Designing a minibinder against an Rrf2 family transcriptional regulator

The starting design is a 68-residue, three-helix minibinder that lies along a helix of its target, an Rrf2 family transcriptional regulator from Planctomycetota. All structures and outcomes here are computed predictions, unconfirmed by experiment.

Target sequence: MIQRRGQDEMKISAKTEYGCVAMLELASQYGVGEPVRIRRIAERHRVPPRFLVQILLQLKGAGLVTSVRGAAGGYYLAKPPQEVSLGEVMEVVDGSFTGEGRSCSASPDSPAVKVLLQTWQEVGAVQRRMLDDISLADLARLVERAKLVERAEEQGE

Starting binder sequence: SDEEEIEEFISSYLREKLEAFIRAYRERGQLSKMIETLRELIEEMQSPAIKEGLEEILREVEELKRSQ

Predicted complex (target, then binder):
Amino acid sequence: MIQRRGQDEMKISAKTEYGCVAMLELASQYGVGEPVRIRRIAERHRVPPRFLVQILLQLKGAGLVTSVRGAAGGYYLAKPPQEVSLGEVMEVVDGSFTGEGRSCSASPDSPAVKVLLQTWQEVGAVQRRMLDDISLADLARLVERAKLVERAEEQGE
Amino acid sequence: SDEEEIEEFISSYLREKLEAFIRAYRERGQLSKMIETLRELIEEMQSPAIKEGLEEILREVEELKRSQ
């Protein structure tokens, strides 16, 4: 059965989802004073620990998180949440998500392929610009607003 | 005709990708910022299909801002 191209919607990979959730947890604890343990992120957000270890190492390698060794160790954001964009996080965890990932199998000799590749690069650039305008601080505020609305509804408001 | 189909596909695909962003900018009260960003992107893009698609989206966002 041939799958239709027009029905393949953009989907966030599980790894990208876990990376964004991990970064949001770190953002929520920014400035509180203690590093966040992997176990807390894994248990609170139901992220498989194996993926989480890999993701945090990628984020550390990109300079978005810092780790502390020892019994009181863990992870924390390397810079303020308002200085980290969703686009940065997604690029580090899954570079193909923004459409700026490299295409490695295209034939560059065809004029049609060249036009198509240019077009995809420009679509990716538009998406990346929009993702770069959304900070972790923006997302954290939206999450907190959603929590307040949910609590108000539970208390009969 | 093949060119028309490709252009329509690209414009439709671009619109689909930006719908969530329109909602996000609206919820943040930042439609004026999105308008500015769209105008910058239109100047930066080389593809006529992308430019046309962005111009259509820009008109929609401008209308949303006016209808507040």
């Amino acid at each position: 059965m041939i799958q239709r191209r027009g029905q393949d919607e953009m989907k966030i990979s599980a790894k990208t989802e876990y990376g964004c959730v991990a970064m949001l947890e770190l953002a929520s604890q920014y400035g509180v004073g203690e590093p966040v343990r992997i176990r807390r992120i894994a248990e609170r957000h139901r992220v498989p620990p194996r993926f989480l270890v890999q993701i945090l190492l990628q984020l550390k390698g990109a300079g978005l998180v810092t780790s502390v060794r020892g019994a009181a160790g863990g992870y924390y954001l390397a810079k303020p949440p308002q200085e980290v964009s969703l686009g940065e996080v997604m690029e580090v965890v899954d570079g193909s998500f923004t459409g700026e990932g490299r295409s490695c199998s295209a034939s560059p000799d065809s004029p049609a392929v060249k036009v198509l590749l240019q077009t995809w690069q420009e679509v990716g650039a538009v998406q990346r610009r929009m993702l770069d305008d959304i900070s972790l601080a923006d997302l954290a505020r939206l999450v907190e607003r959603a929590k307040l609305v949910e609590r108000a509804e539970e208390q009969g408001e | 005709s093949d060119e028309e189909e490709i252009e329509e596909f690209i414009s439709s695909y671009l619109r689909e990708k930006l719908e969530a962003f329109i909602r996000a900018y609206r919820e943040r009260g930042q439609l004026s910022k999105m308008i500015e960003t769209l105008r910058e992107l239109i100047e930066e893009m080389q593809s006529p299909a992308i430019k046309e698609g962005l111009e259509e989206i820009l008109r929609e966002v401008e209308e949303l801002k006016r209808s507040q």

The binder's first helix runs from target Thr119 to Ile134, with binder Leu18 on target Val126 and binder Phe21 against target Met130, Leu131 and Ile134. Its second helix meets target Arg129 and Met130, and the following loop hydrogen-bonds to target Glu122. Each mutant carries substitutions in the binder and is compared with the incumbent, the best design so far.

Is changing isoleucine 10 to alanine, tyrosine 25 to phenylalanine and threonine 37 to asparagine likely to hurt the interaction? No, it should help, and this mutant becomes the incumbent. Ala10 still touches target Thr119. Phe25 gives up the hydroxyl's hydrogen bond to target Asp133 but reaches nonpolar Ile134, while Asn37 now bonds to that aspartate. The trade may suit this partly polar patch, though no substitution can be credited alone.

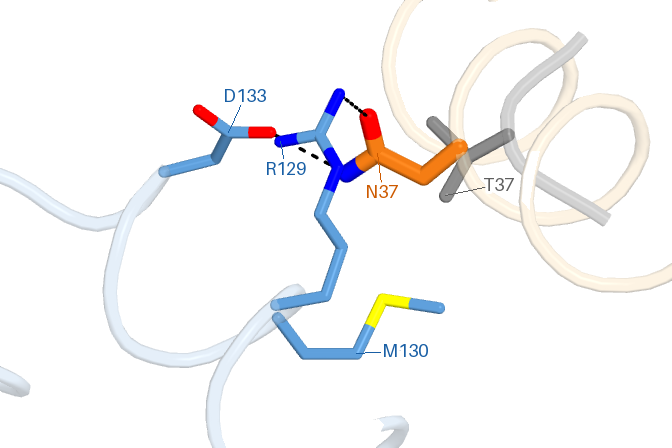
Threonine 37 to asparagine beside target Arg129, Met130 and Asp133, with the old side chain gray, the new one orange and target residues blue. These views use one predicted model apiece and draw its polar contacts as dashes; the text goes by what most predictions agree on, which may be fewer bonds.

Is the mutant with lysine 17 to proline, phenylalanine 25 to isoleucine and leucine 38 to valine worse at binding? Yes, it is predicted to be far worse, with no reliable placement on the target. Proline may disrupt the first helix, and the smaller side chains at 25 and 38 may cover target Met130 less well.

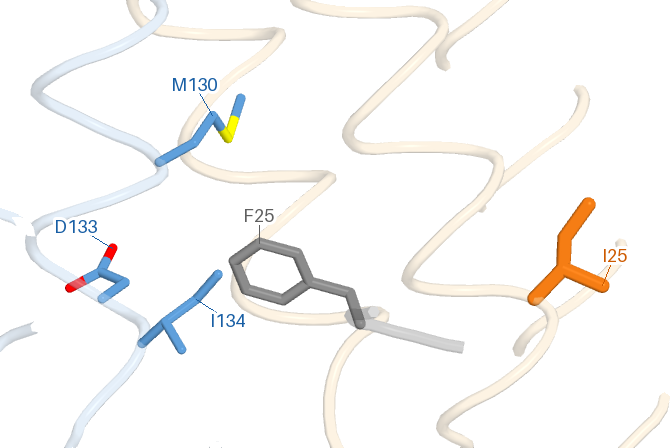
Phenylalanine 25 to isoleucine, overlaid on the earlier pose, with target Met130, Asp133 and Ile134.

Does changing leucine 18 to tryptophan and isoleucine 50 to asparagine leave binding intact? No, predicted binding is severely impaired, and the binder's position becomes uncertain. Tryptophan may be too bulky for Leu18's place against target Val126 and Met130. Ile50 only grazes the target, but a polar replacement could unsettle the third helix.

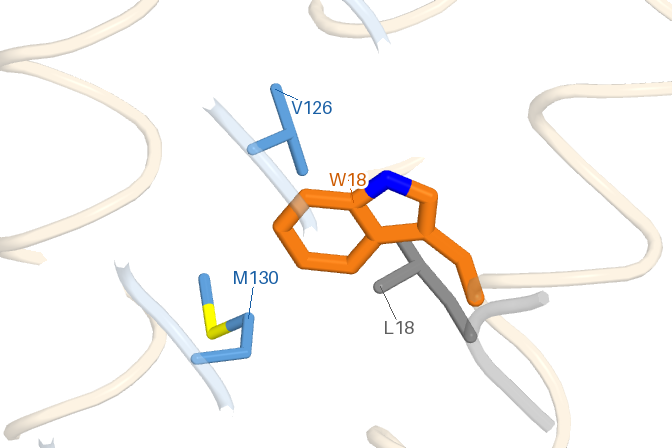
Leucine 18 to tryptophan, with target Val126 and Met130.

With glutamate 7 to glutamine and glutamine 30 to lysine, does binding drop? No, it climbs in the prediction, and both substitutions are kept. Neither position touches the target steadily before or after, although binder Phe21 gains target Gln127 and binder Arg28 gains target Leu142. The binder becomes less negative, but the contacts offer no direct explanation.

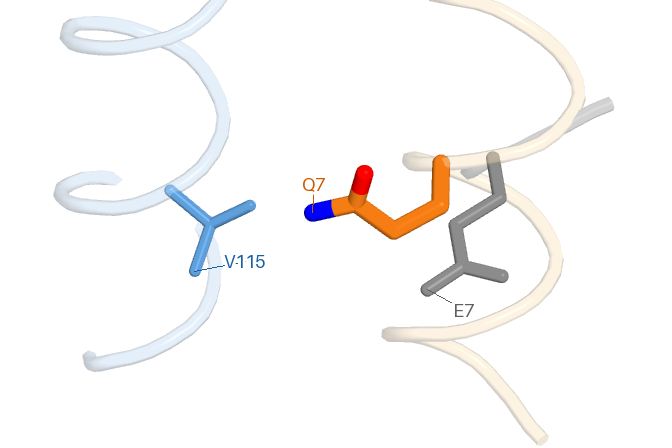
Glutamate 7 to glutamine, with target Val115.

Does changing phenylalanine 21 to tyrosine and leucine 41 to methionine give better affinity? No, predicted affinity is far poorer. Met41 keeps the leucine's partners, target Val126 and Arg129, but Tyr21 loses target Gln127 and Ile134, and binder Asn37 slips off target Arg129 and Met130. A hydroxyl may fit badly in the largely nonpolar site around position 21.

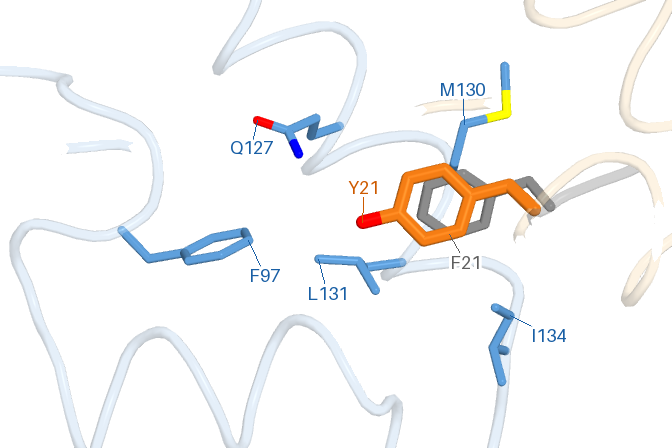
Phenylalanine 21 to tyrosine, with target Phe97, Gln127, Met130, Leu131 and Ile134.

Is changing alanine 10 to serine and leucine 54 to glutamine likely to hurt the interaction? Yes, probably severely, and no dependable bound arrangement emerges. Ala10 has no steady target contact in the incumbent, whereas Leu54 rests on target Val126. A polar glutamine there could weaken both that contact and the binder's core.

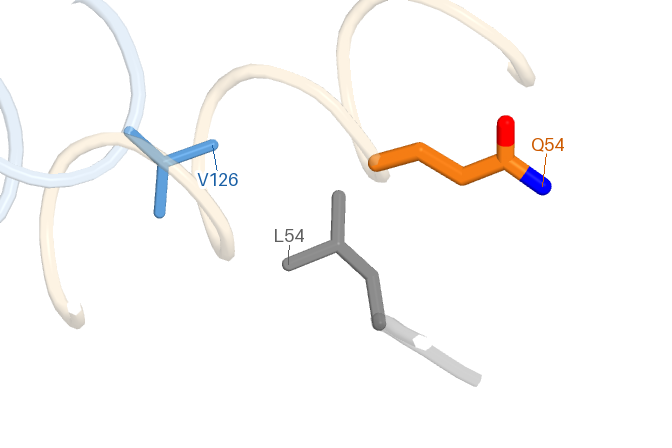
Leucine 54 to glutamine, overlaid on the earlier pose, with target Val126.

Is the mutant with phenylalanine 21 to serine and serine 47 to tyrosine a weaker binder? Yes, far weaker by prediction. Little Ser21 only brushes target Met130, Leu131 and Ile134, probably leaving a gap where the ring was. In the loop, Tyr47 lies against target Gln118 and Glu122 but lacks the serine's backbone hydrogen bond to the latter.

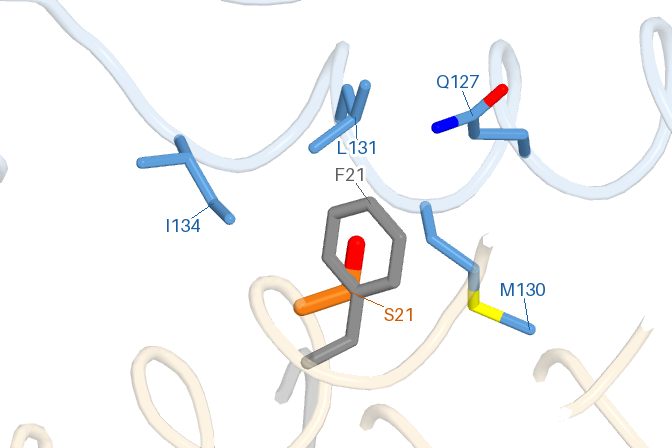
Phenylalanine 21 to serine, with target Gln127, Met130, Leu131 and Ile134.

Does lysine 17 to proline, on its own, leave binding intact? No, modelled binding suffers greatly. Lys17 lies across target Val123 and Gln127, whereas proline scarcely reaches Gln127, and binder Tyr13 also loses Val123. Proline cannot donate a backbone hydrogen bond, so it probably distorts the helix as well as removing a long side chain.

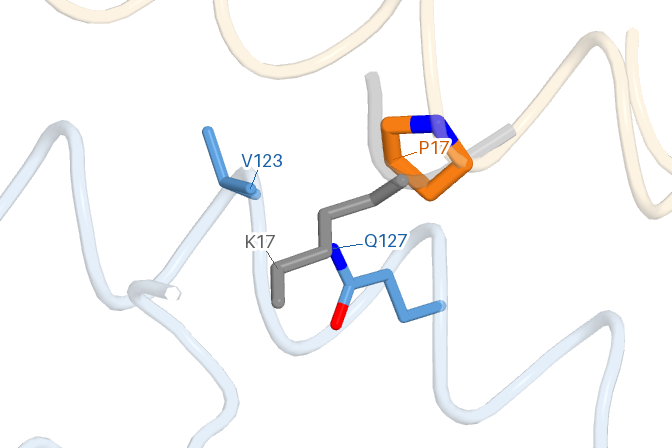
Lysine 17 to proline, with target Val123 and Gln127.

With leucine 41 to phenylalanine and glutamate 44 to tyrosine, does binding drop? Yes, it is expected to. Phe41 adds target Ala125 to the leucine's contacts, but Tyr44 abandons the glutamate's salt bridge with target Arg129 and finds no steady partner. The lost charge pair may outweigh the extra packing.

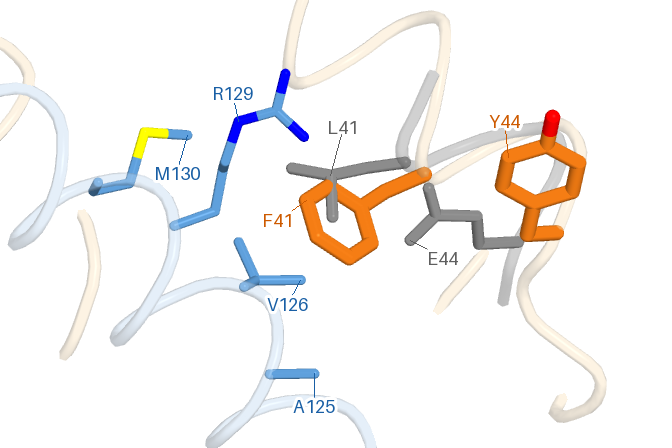
Leucine 41 to phenylalanine and glutamate 44 to tyrosine, with target Ala125, Val126, Arg129 and Met130.

Does changing glutamate 5 to alanine, asparagine 37 to threonine and glutamate 40 to arginine improve affinity? No, computed affinity is poorer. Position 5 stays clear of the target, and Thr37 keeps the asparagine's contacts, including the hydrogen bond to target Asp133. The likeliest cause is Arg40, which replaces a salt bridge to target Arg129 with a like charge.

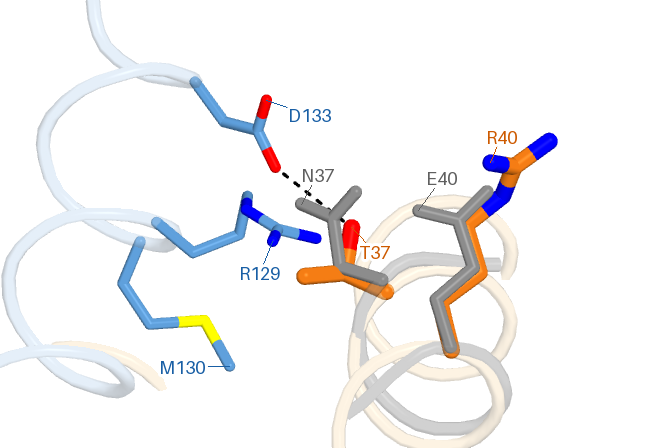
Asparagine 37 to threonine and glutamate 40 to arginine, with target Arg129, Met130 and Asp133.

Is isoleucine 6 to alanine likely to hurt the interaction? No, it probably stays about the same, and the incumbent stands. Ile6 has no steady contact, while Ala6 settles against target Ala112, Val115 and Leu116. New contacts without a gain suggest that this end of the first helix contributes little.

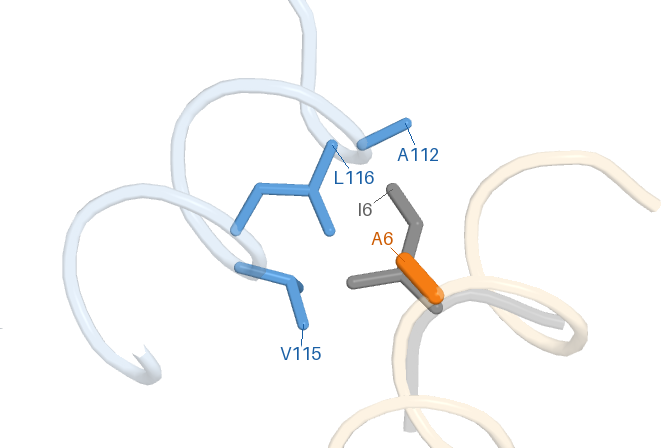
Isoleucine 6 to alanine, with target Ala112, Val115 and Leu116.

Is the mutant with leucine 18 to aspartate and phenylalanine 21 to leucine worse at binding? Yes, it is predicted to be far worse, and cannot be placed with confidence. Aspartate would bury a charge against target Val126 and Met130, and leucine would probably fill less of the ring's site beside target Leu131 and Ile134.

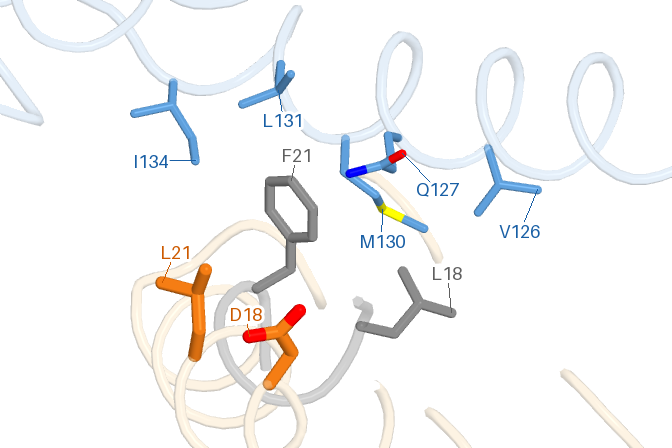
Phenylalanine 21 to leucine and leucine 18 to aspartate, overlaid on the earlier pose, with target Val126, Gln127, Met130, Leu131 and Ile134.

Does arginine 28 to methionine leave binding intact? Yes, and it improves predicted binding, making this the new incumbent. Arg28 forms a salt bridge with target Asp138 but sits near target Arg141. Methionine keeps contact with target Asp138 and Leu142 and adds Ile134, while binder Lys30 gains a hydrogen bond to the backbone of target Asp133. Less repulsion and more nonpolar packing probably repay the lost bridge.

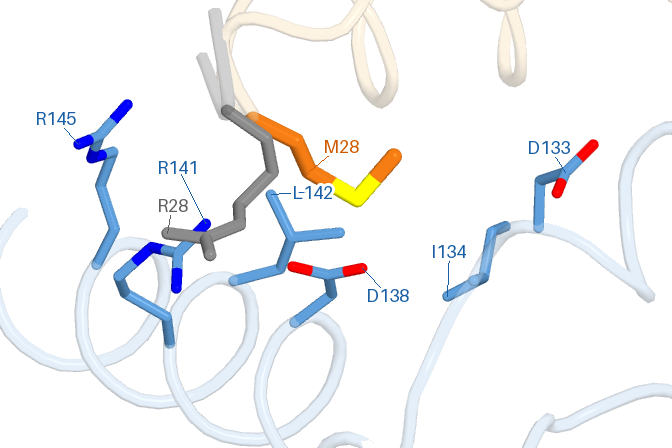
Arginine 28 to methionine, with target Asp133, Ile134, Asp138, Arg141, Leu142 and Arg145.

With alanine 24 to histidine and lysine 30 to tyrosine, does binding drop? Yes, the prediction has it falling. His24 meets target Leu142 more fully, but binder Met28 loses target Ile134. In the incumbent, Lys30 both bonds to the backbone of target Asp133 and pairs with Asp138. Tyr30 offers an uncharged hydrogen bond to Asp138, perhaps a poor exchange.

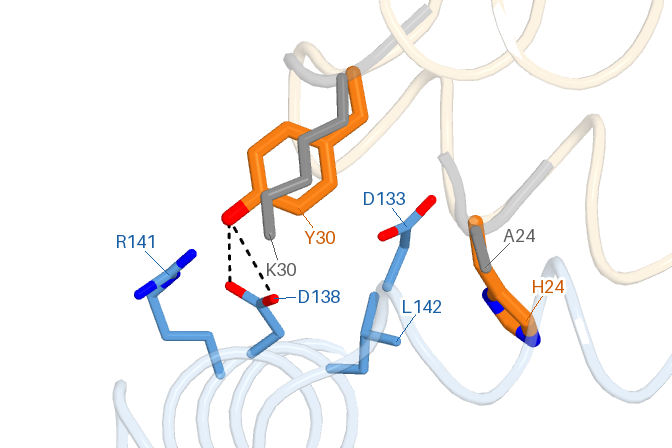
Lysine 30 to tyrosine and alanine 24 to histidine, with target Asp133, Asp138, Arg141 and Leu142.

Does changing leucine 18 to asparagine and methionine 45 to phenylalanine give better affinity? No, expected affinity is poorer. Phe45 extends the loop's reach from target Glu122 to Ala125 and Val126. However, polar Asn18 hardly meets target Val126 and Met130, and binder Lys17 loses target Val123 and Gln127, suggesting a loosened central interface.

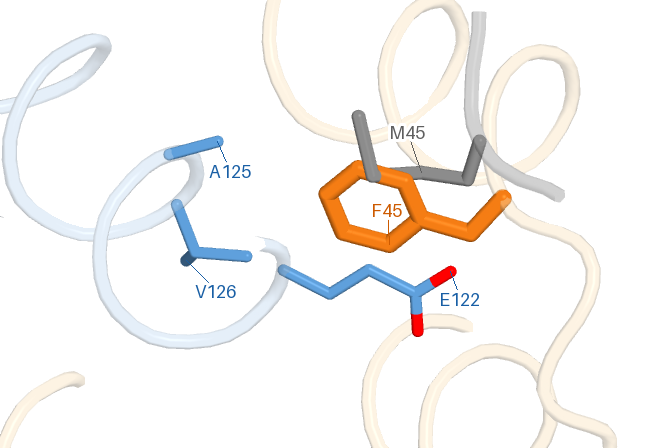
Methionine 45 to phenylalanine, with target Glu122, Ala125 and Val126.

Is changing isoleucine 6 to leucine, lysine 17 to isoleucine and phenylalanine 25 to leucine likely to hurt the interaction? Yes, it probably does. Position 6 merely shifts from target Val115 to Leu116. Ile17 loses the lysine's salt bridge to target Asp8 and its contact with Val123, and Leu25 only skims target Met130, Asp133 and Ile134. Either shorter side chain could be responsible.

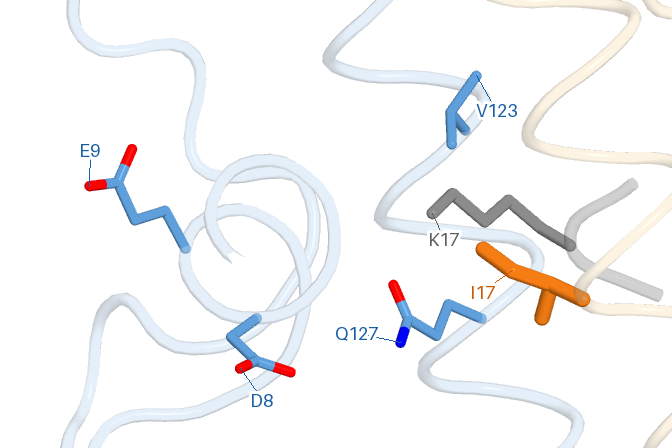
Lysine 17 to isoleucine, with target Asp8, Glu9, Val123 and Gln127.

The best design overall carries Gln7, Ala10, Phe25, Met28, Lys30 and Asn37. It is predicted to bind far better than the starting design, with a confidently modelled interface.

Final binder sequence: SDEEEIQEFASSYLREKLEAFIRAFREMGKLSKMIENLRELIEEMQSPAIKEGLEEILREVEELKRSQ

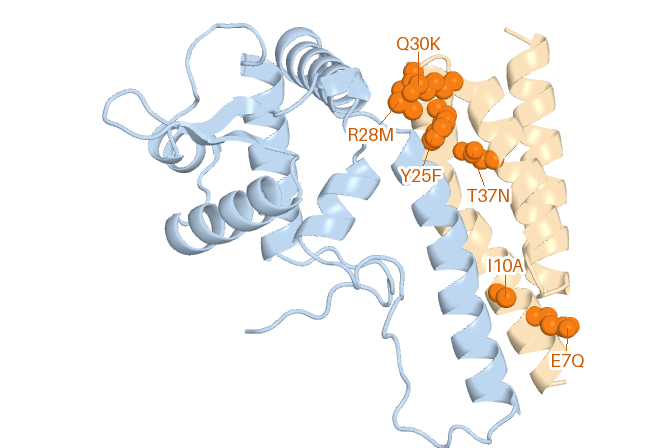
The final complex, with the target pale blue, the binder pale orange and side chains that differ from the start as orange spheres.

The predictions favor a closely fitted nonpolar center over target Val126, Met130, Leu131 and Ile134: leucines at binder positions 18, 38, 41 and 54, and phenylalanines at 21 and 25. Most of these were changed only alongside others, so their separate roles are inferred. Near target Leu142 and Arg141, methionine suits binder position 28 better than arginine.

Around that center, they favor complementary polar groups: binder Glu40 and Glu44 for target Arg129, binder Lys17 for target Asp8, binder Lys30 for target Asp138, a hydrogen-bond donor at binder 37 for target Asp133, and a loop whose backbone bonds to target Glu122. Binder position 6 appears forgiving. They argue against proline within the first helix, polar or ill-fitting side chains in the center, and positive charges facing the target's arginines.